User: Here is a starting nanobody design and its target, an AraC-like ligand binding domain protein from Lactobacillus.

Target: MLVDYPAGKRRQGGQADDYLITAISFLEDNFTDPACTISELCQQLGLSRSYIYNLFRNKTERSPQQFLTQLRMDQAKELLASSDLTVQAIAHSVGYNDSFTFSKAFKRYQGLSPKSWRQIKNDGN

Starting design: QVQLVESGGALVQPGGSLRLSCAASGFTFSDYVMRWYRQAPGKEREWVAAIAAYTRFTTYEDSVKGRFTISRDDARNTVYLQMNSLKPEDTAVYYCAASRGNFNRRRHGSTITTHWGQGTQVTVSS

Computed backbone of the complex, before any changes:
Amino acid sequence: MLVDYPAGKRRQGGQADDYLITAISFLEDNFTDPACTISELCQQLGLSRSYIYNLFRNKTERSPQQFLTQLRMDQAKELLASSDLTVQAIAHSVGYNDSFTFSKAFKRYQGLSPKSWRQIKNDGN
Amino acid sequence: QVQLVESGGALVQPGGSLRLSCAASGFTFSDYVMRWYRQAPGKEREWVAAIAAYTRFTTYEDSVKGRFTISRDDARNTVYLQMNSLKPEDTAVYYCAASRGNFNRRRHGSTITTHWGQGTQVTVSS
Repeated sequence: MLVDYPAGKRRQGGQADDYLITAISFLEDNFTDPACTISELCQQLGLSRSYIYNLFRNKTERSPQQFLTQLRMDQAKELLASSDLTVQAIAHSVGYNDSFTFSKAFKRYQGLSPKSWRQIKNDGN
Repeated sequence: QVQLVESGGALVQPGGSLRLSCAASGFTFSDYVMRWYRQAPGKEREWVAAIAAYTRFTTYEDSVKGRFTISRDDARNTVYLQMNSLKPEDTAVYYCAASRGNFNRRRHGSTITTHWGQGTQVTVSS
């Protein structure tokens, strides 16, 4: 189902860009929920996987999954730096069911484990 | 009370520049996608630019890419549109809009909340 993002009027020349910002808004609103997946995004917007993948690639040079991962990891970095929450609690708060999966993804994204990142961030200033 | 107030519209010569502002109140500005639309005389309102709430990702209608820049200052609850290299075809009333979707996993459908400003007139004429 297409979400009617532009209240009032739809435009021919801007429809792809409207879909992109709507998709980004969906991810921004829902990334903390582990059920927020690219499949769910496509289903909610009524758009094909290939259309969504091309839309993100062409406009952001990232896949939609990479964009979702960025949202989750950026929030995780903030929580690691600003709180004493456990890695498990942070994983759950950013949309991972499993702290092991979160930690692997975080290390792939940041180059360091969540614990090591926290230690360096607390020491580096 | 939700309010969006545009300002900065003016008469300007072709090739000139303007900066529009839209001051927001009555809602949590940082949660909303901000957009600019415009409506030329005798035409339908068209989307111009948008900036995402969290990532601040920007996107533009093709005819304004490279000339217009949308930005936001969440501390001041304000969205901007910097318009450079203005053309007579850019003449319109410009509106800001604030939108937020509410997603429900039980598939009750998404609800879009949209607030509109009253508009500011931009006229590009020699």

How does the binder sit?

Expert: The structures and binding outcomes here all come from computation, not measurement. Numbering runs sequentially along each chain, without an antibody scheme.

The nanobody covers a mostly helical surface. Its Val33 and Ala50 rest against target Ile21, while its CDR2 loop hydrogen-bonds to target Glu28. In CDR3, Phe103 lies against target Phe26, and Arg105 forms a salt bridge with target Asp33.

User: What happens on swapping the binder's threonine 55 to valine?

Expert: Thr55 hydrogen-bonds to target Glu28 through both backbone and side chain, and touches target Phe67 and Leu71. The swap is predicted to destabilize the complex, so the starting design remains the current lead. The variant has no reliable placement. Valine is similar in size but lacks the hydroxyl, which probably matters for holding Glu28.

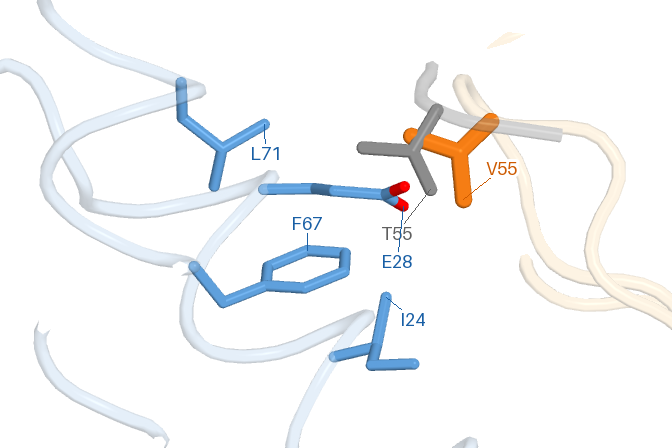
Threonine 55 to valine, with the old side chain gray, the new one orange, and target Ile24, Glu28, Phe67 and Leu71 blue. Only one of the repeated predictions is pictured each time, with dashes for its possible hydrogen bonds; only those that persist from model to model count as bonds in the text.

User: What about tyrosine 54 to isoleucine with glycine 109 to threonine?

Expert: Tyr54 in CDR2 touches target Glu28 and Leu71, while Gly109 in CDR3 has no consistent partner. Computed binding goes up, and both swaps carry forward. Ile54 keeps the same contacts and Thr109 gains none, so the contacts do not explain the gain or show which swap is responsible.

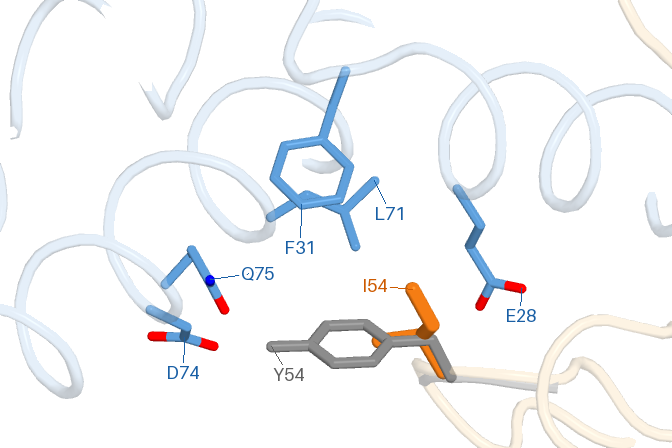
Tyrosine 54 to isoleucine, near target Glu28, Phe31 and Leu71.

User: And alanine 50 to threonine?

Expert: Ala50 in CDR2 rests on target Ile21. This step is favored by the calculation and becomes the current lead. Thr50 keeps that contact, but the pose shifts: binder Arg35 trades a hydrogen bond to target Thr22 for contact with Ile21, and binder Phe103 reaches target Thr22 and Ser25. The larger side chain may help by reseating the binder along this helix.

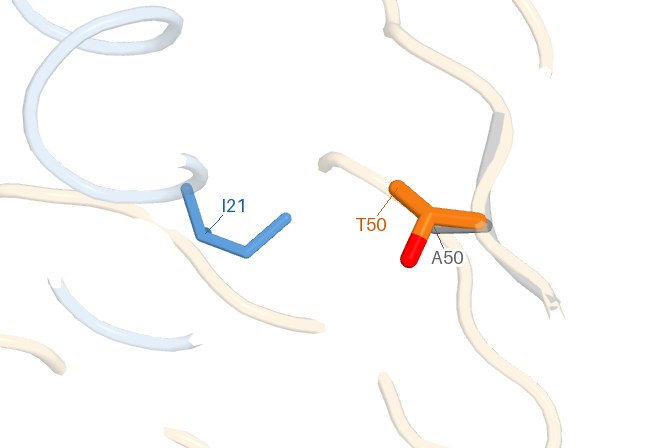
Alanine 50 to threonine beside target Ile21, with the old binder laid onto the new pose.

User: How does serine 110 to tryptophan fare?

Expert: Ser110 in CDR3 only grazes target Thr22 and Gln44. The variant is expected to be a much weaker binder and is set aside. Its placement is uncertain, but the bulky indole ring plausibly lacks room here.

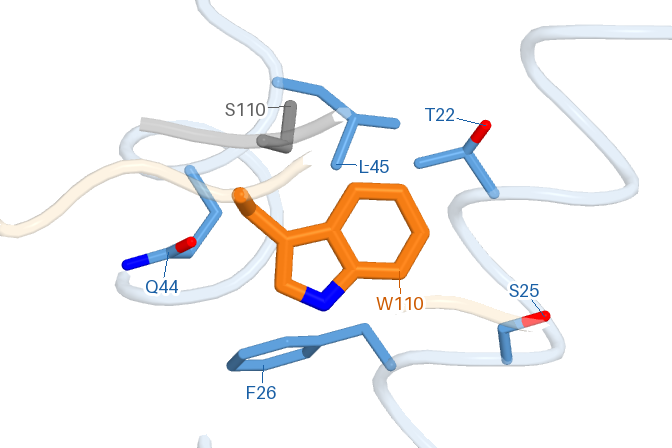
Serine 110 to tryptophan, laid onto the earlier pose near target Thr22, Phe26 and Gln44.

User: What does isoleucine 54 to lysine do?

Expert: Ile54 touches target Glu28 and Leu71, with a backbone hydrogen bond to the former. Lysine is predicted to boost binding and is kept. It preserves those contacts and adds a hydrogen bond to the backbone of Glu28, while the backbone of binder Thr55 bonds to target Gln70. Lysine probably suits this acidic spot because it combines a nonpolar stem with a positive tip.

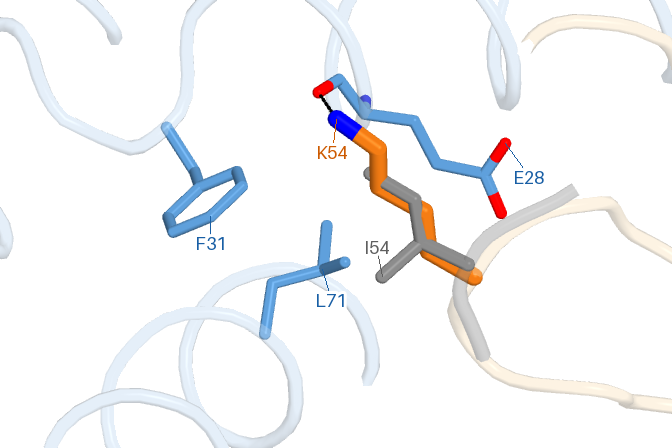
Isoleucine 54 to lysine, with target Glu28, Phe31 and Leu71.

User: How about threonine 59 to lysine plus phenylalanine 103 to tyrosine?

Expert: The binder's Thr59, in CDR2, just brushes the target's Lys59, and Phe103 nestles among target Thr22, Ser25, Phe26 and Gln44. The pair is strongly disfavored by the calculation and is dropped. No dependable pose emerges. Repulsion between the lysines or a poorly accommodated tyrosine hydroxyl could be responsible, but the effects cannot be separated.

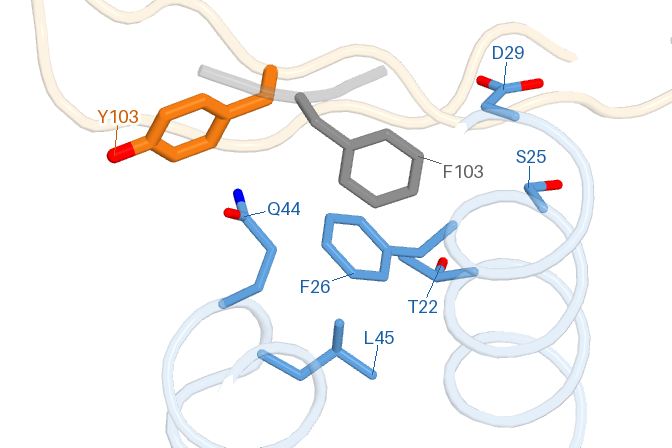
Phenylalanine 103 to tyrosine, laid onto the earlier pose among target Thr22, Ser25, Phe26 and Gln44.

User: What comes of valine 33 to alanine, serine 99 to histidine and arginine 105 to leucine together?

Expert: Val33 in CDR1 touches target Ile21, which Ser99 in CDR3 scarcely reaches. Arg105 contacts target Phe26 and Asn30 and forms salt bridges with target Asp33 and Glu40. The combination is predicted to stabilize the complex, so all three swaps enter the current lead.

In a shifted pose, Ala33 still meets target Ile21, and His99 leans on it too while hydrogen-bonding to target Thr22. Leu105 spreads across target Phe26, Asn30, Asp33, Ala35 and Cys36, and binder Lys54 gains a salt bridge with target Asp29. Closer packing may outweigh arginine's lost salt bridges, though this step alone credits no single swap.

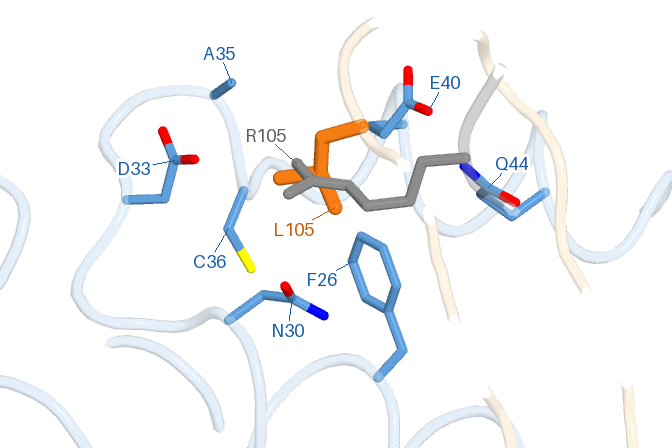
Arginine 105 to leucine, with target Phe26, Asn30, Asp33, Ala35 and Cys36.

User: And isoleucine 112 to serine?

Expert: Ile112 in CDR3 lies against target Leu2. Computed binding goes down sharply, so isoleucine stays. Ser112 finds no lasting partner, and the salt bridge from binder Lys54 to target Asp29 disappears. A sizable nonpolar side chain here may help position the loop.

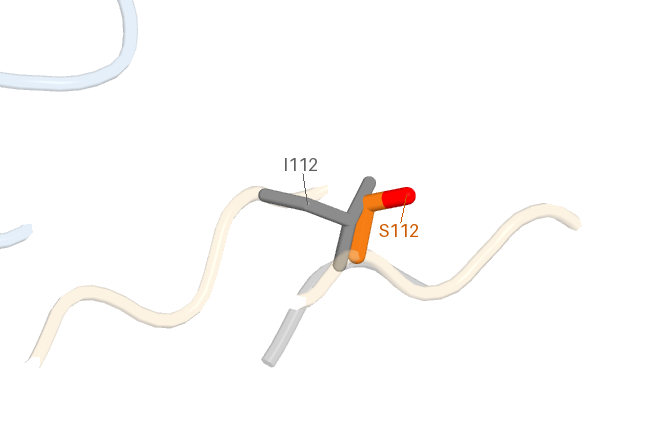
Isoleucine 112 to serine, with the old binder laid onto the new pose and no target residue close enough to draw.

User: What about returning histidine 99 to serine?

Expert: His99 touches target Ile21 and hydrogen-bonds to target Thr22. The reversal is predicted to diminish binding greatly, and the current lead stands. Serine maintains neither contact, probably because it is too short. This isolates one of the three earlier swaps and supports a contribution from histidine itself.

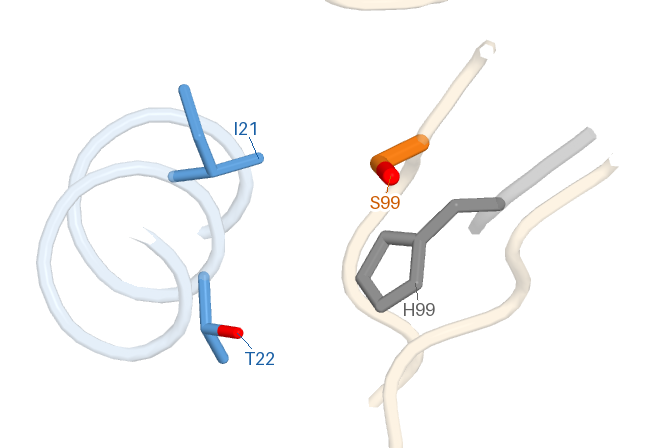
Histidine 99 to serine, beside target Ile21 and Thr22.

User: What follows from leucine 105 to aspartate with arginine 106 to asparagine?

Expert: Leu105 covers the patch around target Phe26 and Ala35, and its CDR3 neighbor Arg106 forms a salt bridge with target Asp33. This step is predicted to destabilize the complex severely and is not kept. The variant cannot be placed with confidence. It removes a positive charge and adds a negative one near target Asp33 and Glu40, so repulsion and lost packing are both plausible.

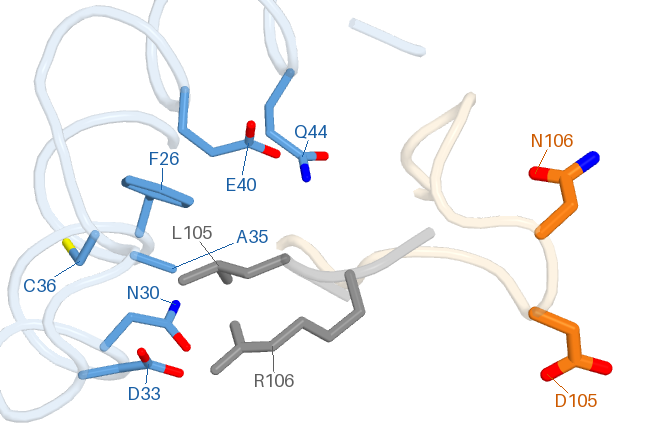
Leucine 105 to aspartate and arginine 106 to asparagine, laid onto the earlier pose near target Phe26, Asp33 and Glu40.

User: And arginine 106 to histidine on its own?

Expert: Arg106 pairs with the charge of target Asp33. With histidine, the design is expected to be a far weaker binder, so arginine remains. His106 makes only a hydrogen bond to Asp33, and binder Lys54 loses its salt bridge. Shorter and mostly neutral, histidine is probably a poor substitute for arginine's reach and charge.

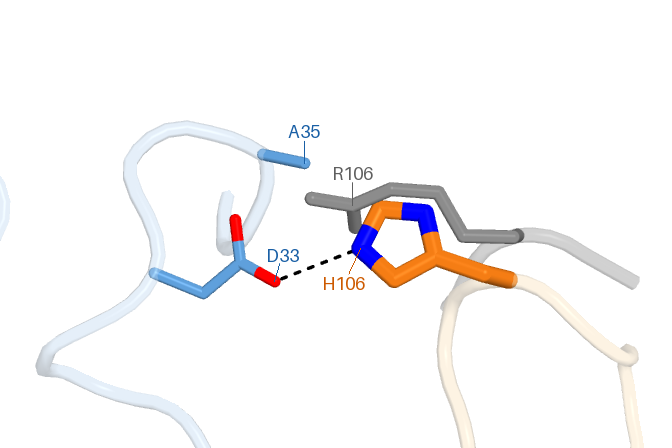
Arginine 106 to histidine, near target Asp33 and Ala35.

User: How do leucine 105 to arginine, histidine 108 to arginine and isoleucine 112 to leucine fare?

Expert: Leu105 sits on the target's Phe26 patch, and Ile112 meets target Leu2. His108, also in CDR3, hydrogen-bonds to target Glu40 and touches target Gln43. The trio is disfavored by the calculation, leaving the current lead unchanged.

Arg105 and Arg108 form salt bridges with target Asp33 and Glu40, respectively. However, position 105 loses target Ala35 and Cys36, and Leu112 merely skims target Asp18, Ile21 and Thr22. The new charge pairs apparently do not repay the lost fit.

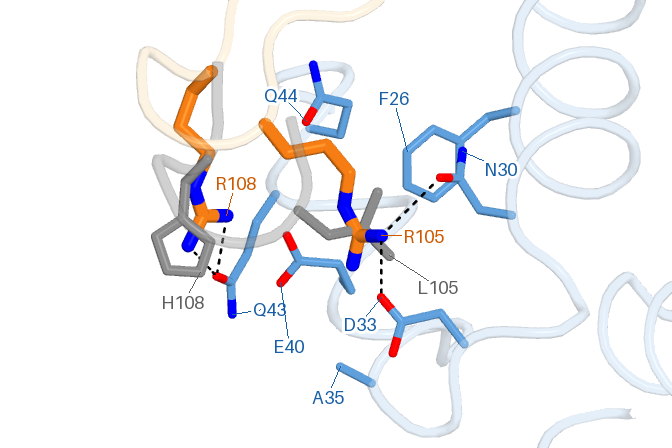
Leucine 105 to arginine and histidine 108 to arginine, with target Phe26, Asp33, Glu40 and Gln43.

User: What about phenylalanine 57 to isoleucine, phenylalanine 103 to tyrosine and threonine 109 to alanine?

Expert: Phe57 in CDR2 rests on target Ile24 and Thr60. Phe103 meets target Thr22, Phe26 and Gln44, the last of which Thr109 brushes. Computed binding drops steeply, and none of the swaps carries forward. Ile57 trades target Ile24 for Phe67, Tyr103 trades target Gln44 for Leu45, and Ala109 stays marginal. Both Tyr103 variants fare badly, which casts suspicion on the hydroxyl without isolating it.

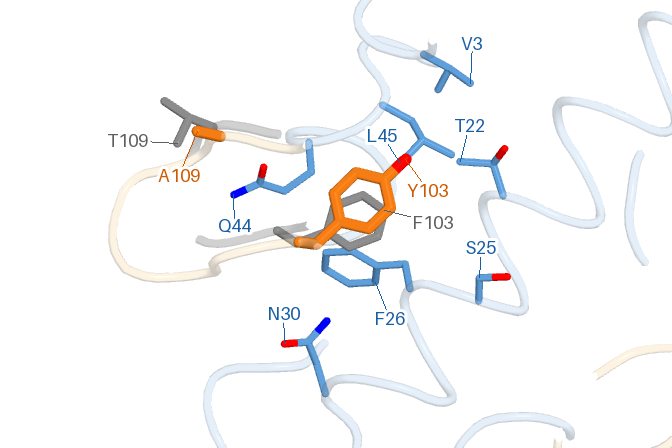
Phenylalanine 103 to tyrosine and threonine 109 to alanine, with target Thr22, Phe26, Gln44 and Leu45.

User: And just leucine 105 to arginine with histidine 108 to arginine?

Expert: Leu105 covers the target's Phe26 patch, while His108 meets target Glu40 and Gln43. The pair is predicted to diminish binding substantially and is set aside. Arg105 forms salt bridges with target Asp33 and Glu40, Arg108 bonds to target Gln43, and binder Lys54 and Arg106 lose their salt bridges. The arginines may compete for the same acidic partners. The loss is milder when Leu112 accompanies them, so that leucine is unlikely to explain the trio's setback.

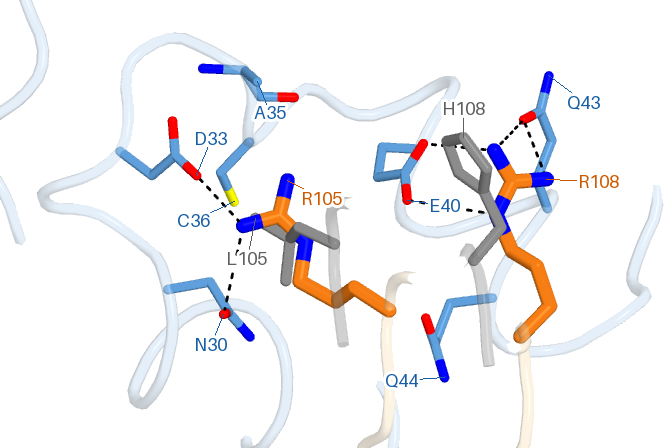
Leucine 105 to arginine and histidine 108 to arginine, near target Asn30, Asp33, Glu40 and Gln43.

User: What happens with phenylalanine 57 to tryptophan, leucine 105 to methionine and threonine 109 to asparagine?

Expert: Phe57 touches target Ile24 and Thr60, Leu105 occupies the target's Phe26 patch, and Thr109 grazes target Gln44. The calculation heavily disfavors this step, so the current lead holds. Trp57 gains target Arg62 and Phe67 but loses Ile24, Met105 keeps leucine's partners and adds target Glu40, and Asn109 has no stable contact. The larger side chains may unsettle other interactions, since binder Lys54 leaves target Asp29 and binder Phe103 leaves target Gln44.

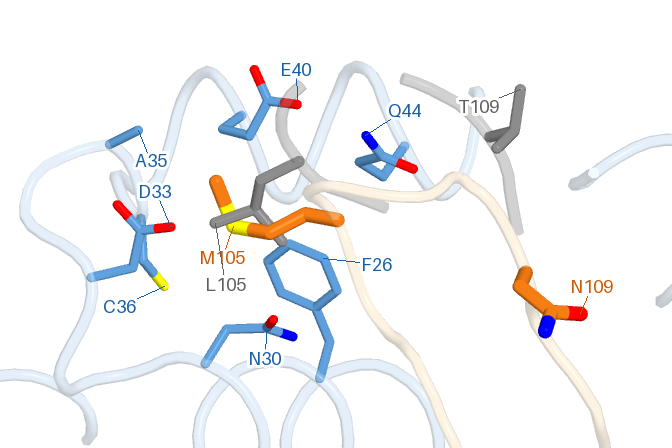
Leucine 105 to methionine and threonine 109 to asparagine, with target Phe26, Cys36, Glu40 and Gln44.

User: And histidine 108 to serine?

Expert: His108 lies against target Glu40 and Gln43, hydrogen-bonding to the former. Serine is expected to make a much weaker binder and is not adopted. Ser108 only brushes target Met1, while binder Phe103 and Asn104 lose target Gln44 and binder His99 loses its bond to target Thr22. Histidine may therefore brace much of CDR3.

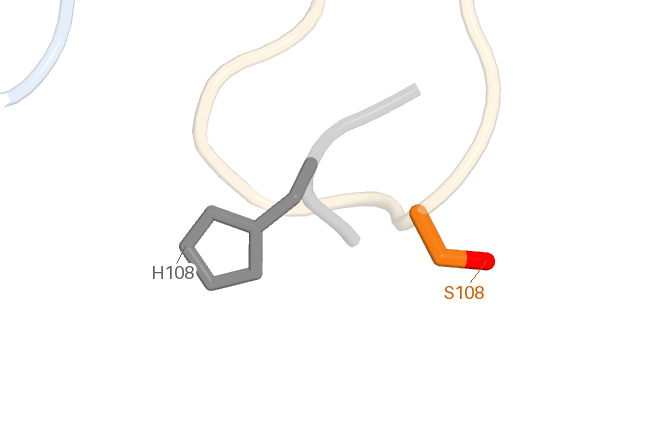
Histidine 108 to serine, with the old binder laid onto the new pose and no target residue near enough to draw.

User: Which design ranks best overall?

Expert: It is the one carrying Ala33, Thr50, Lys54, His99, Leu105 and Thr109. It has a confidently modelled interface and is expected to be a far stronger binder than the start.

Its sequence: QVQLVESGGALVQPGGSLRLSCAASGFTFSDYAMRWYRQAPGKEREWVATIAAKTRFTTYEDSVKGRFTISRDDARNTVYLQMNSLKPEDTAVYYCAAHRGNFNLRRHTSTITTHWGQGTQVTVSS

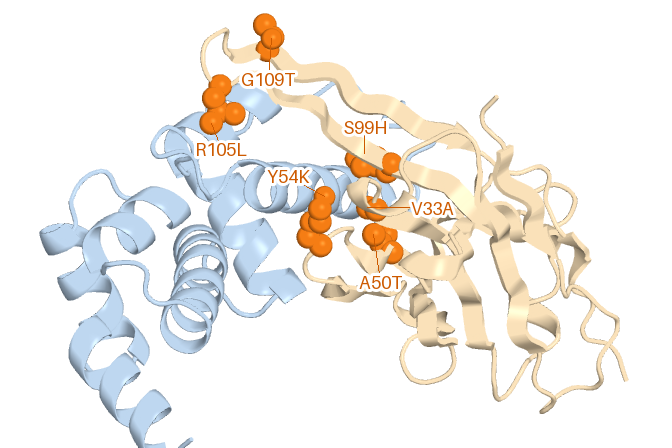
The whole final complex, with the target pale blue, the binder pale orange and side chains that differ from the start as orange spheres.

User: What does this target want from a binder?

Expert: The predictions favor close packing along the target helix bearing Ile21, Thr22 and Phe26, with polar partners for the nearby acidic residues. Binder Ala33, Thr50 and His99 gather around target Ile21, with histidine also bonding to target Thr22. In CDR2, the preference is for a long, positive side chain at 54 and threonine's hydroxyl at 55, facing target Glu28 and Asp29. In CDR3, it is for arginine at 106 against target Asp33, histidine at 108 against target Glu40, and a sizable nonpolar residue at 112. Binder Phe57, Phe103 and Leu105 supply nonpolar packing, although their evidence comes only from combined swaps.

The predictions argue against serine at 99, 108 or 112, tryptophan at 110, and making positions 105 and 106 more acidic. They also disfavor crowding arginines into 105 and 108, where salt bridges seem to be worth less than the fit they displace.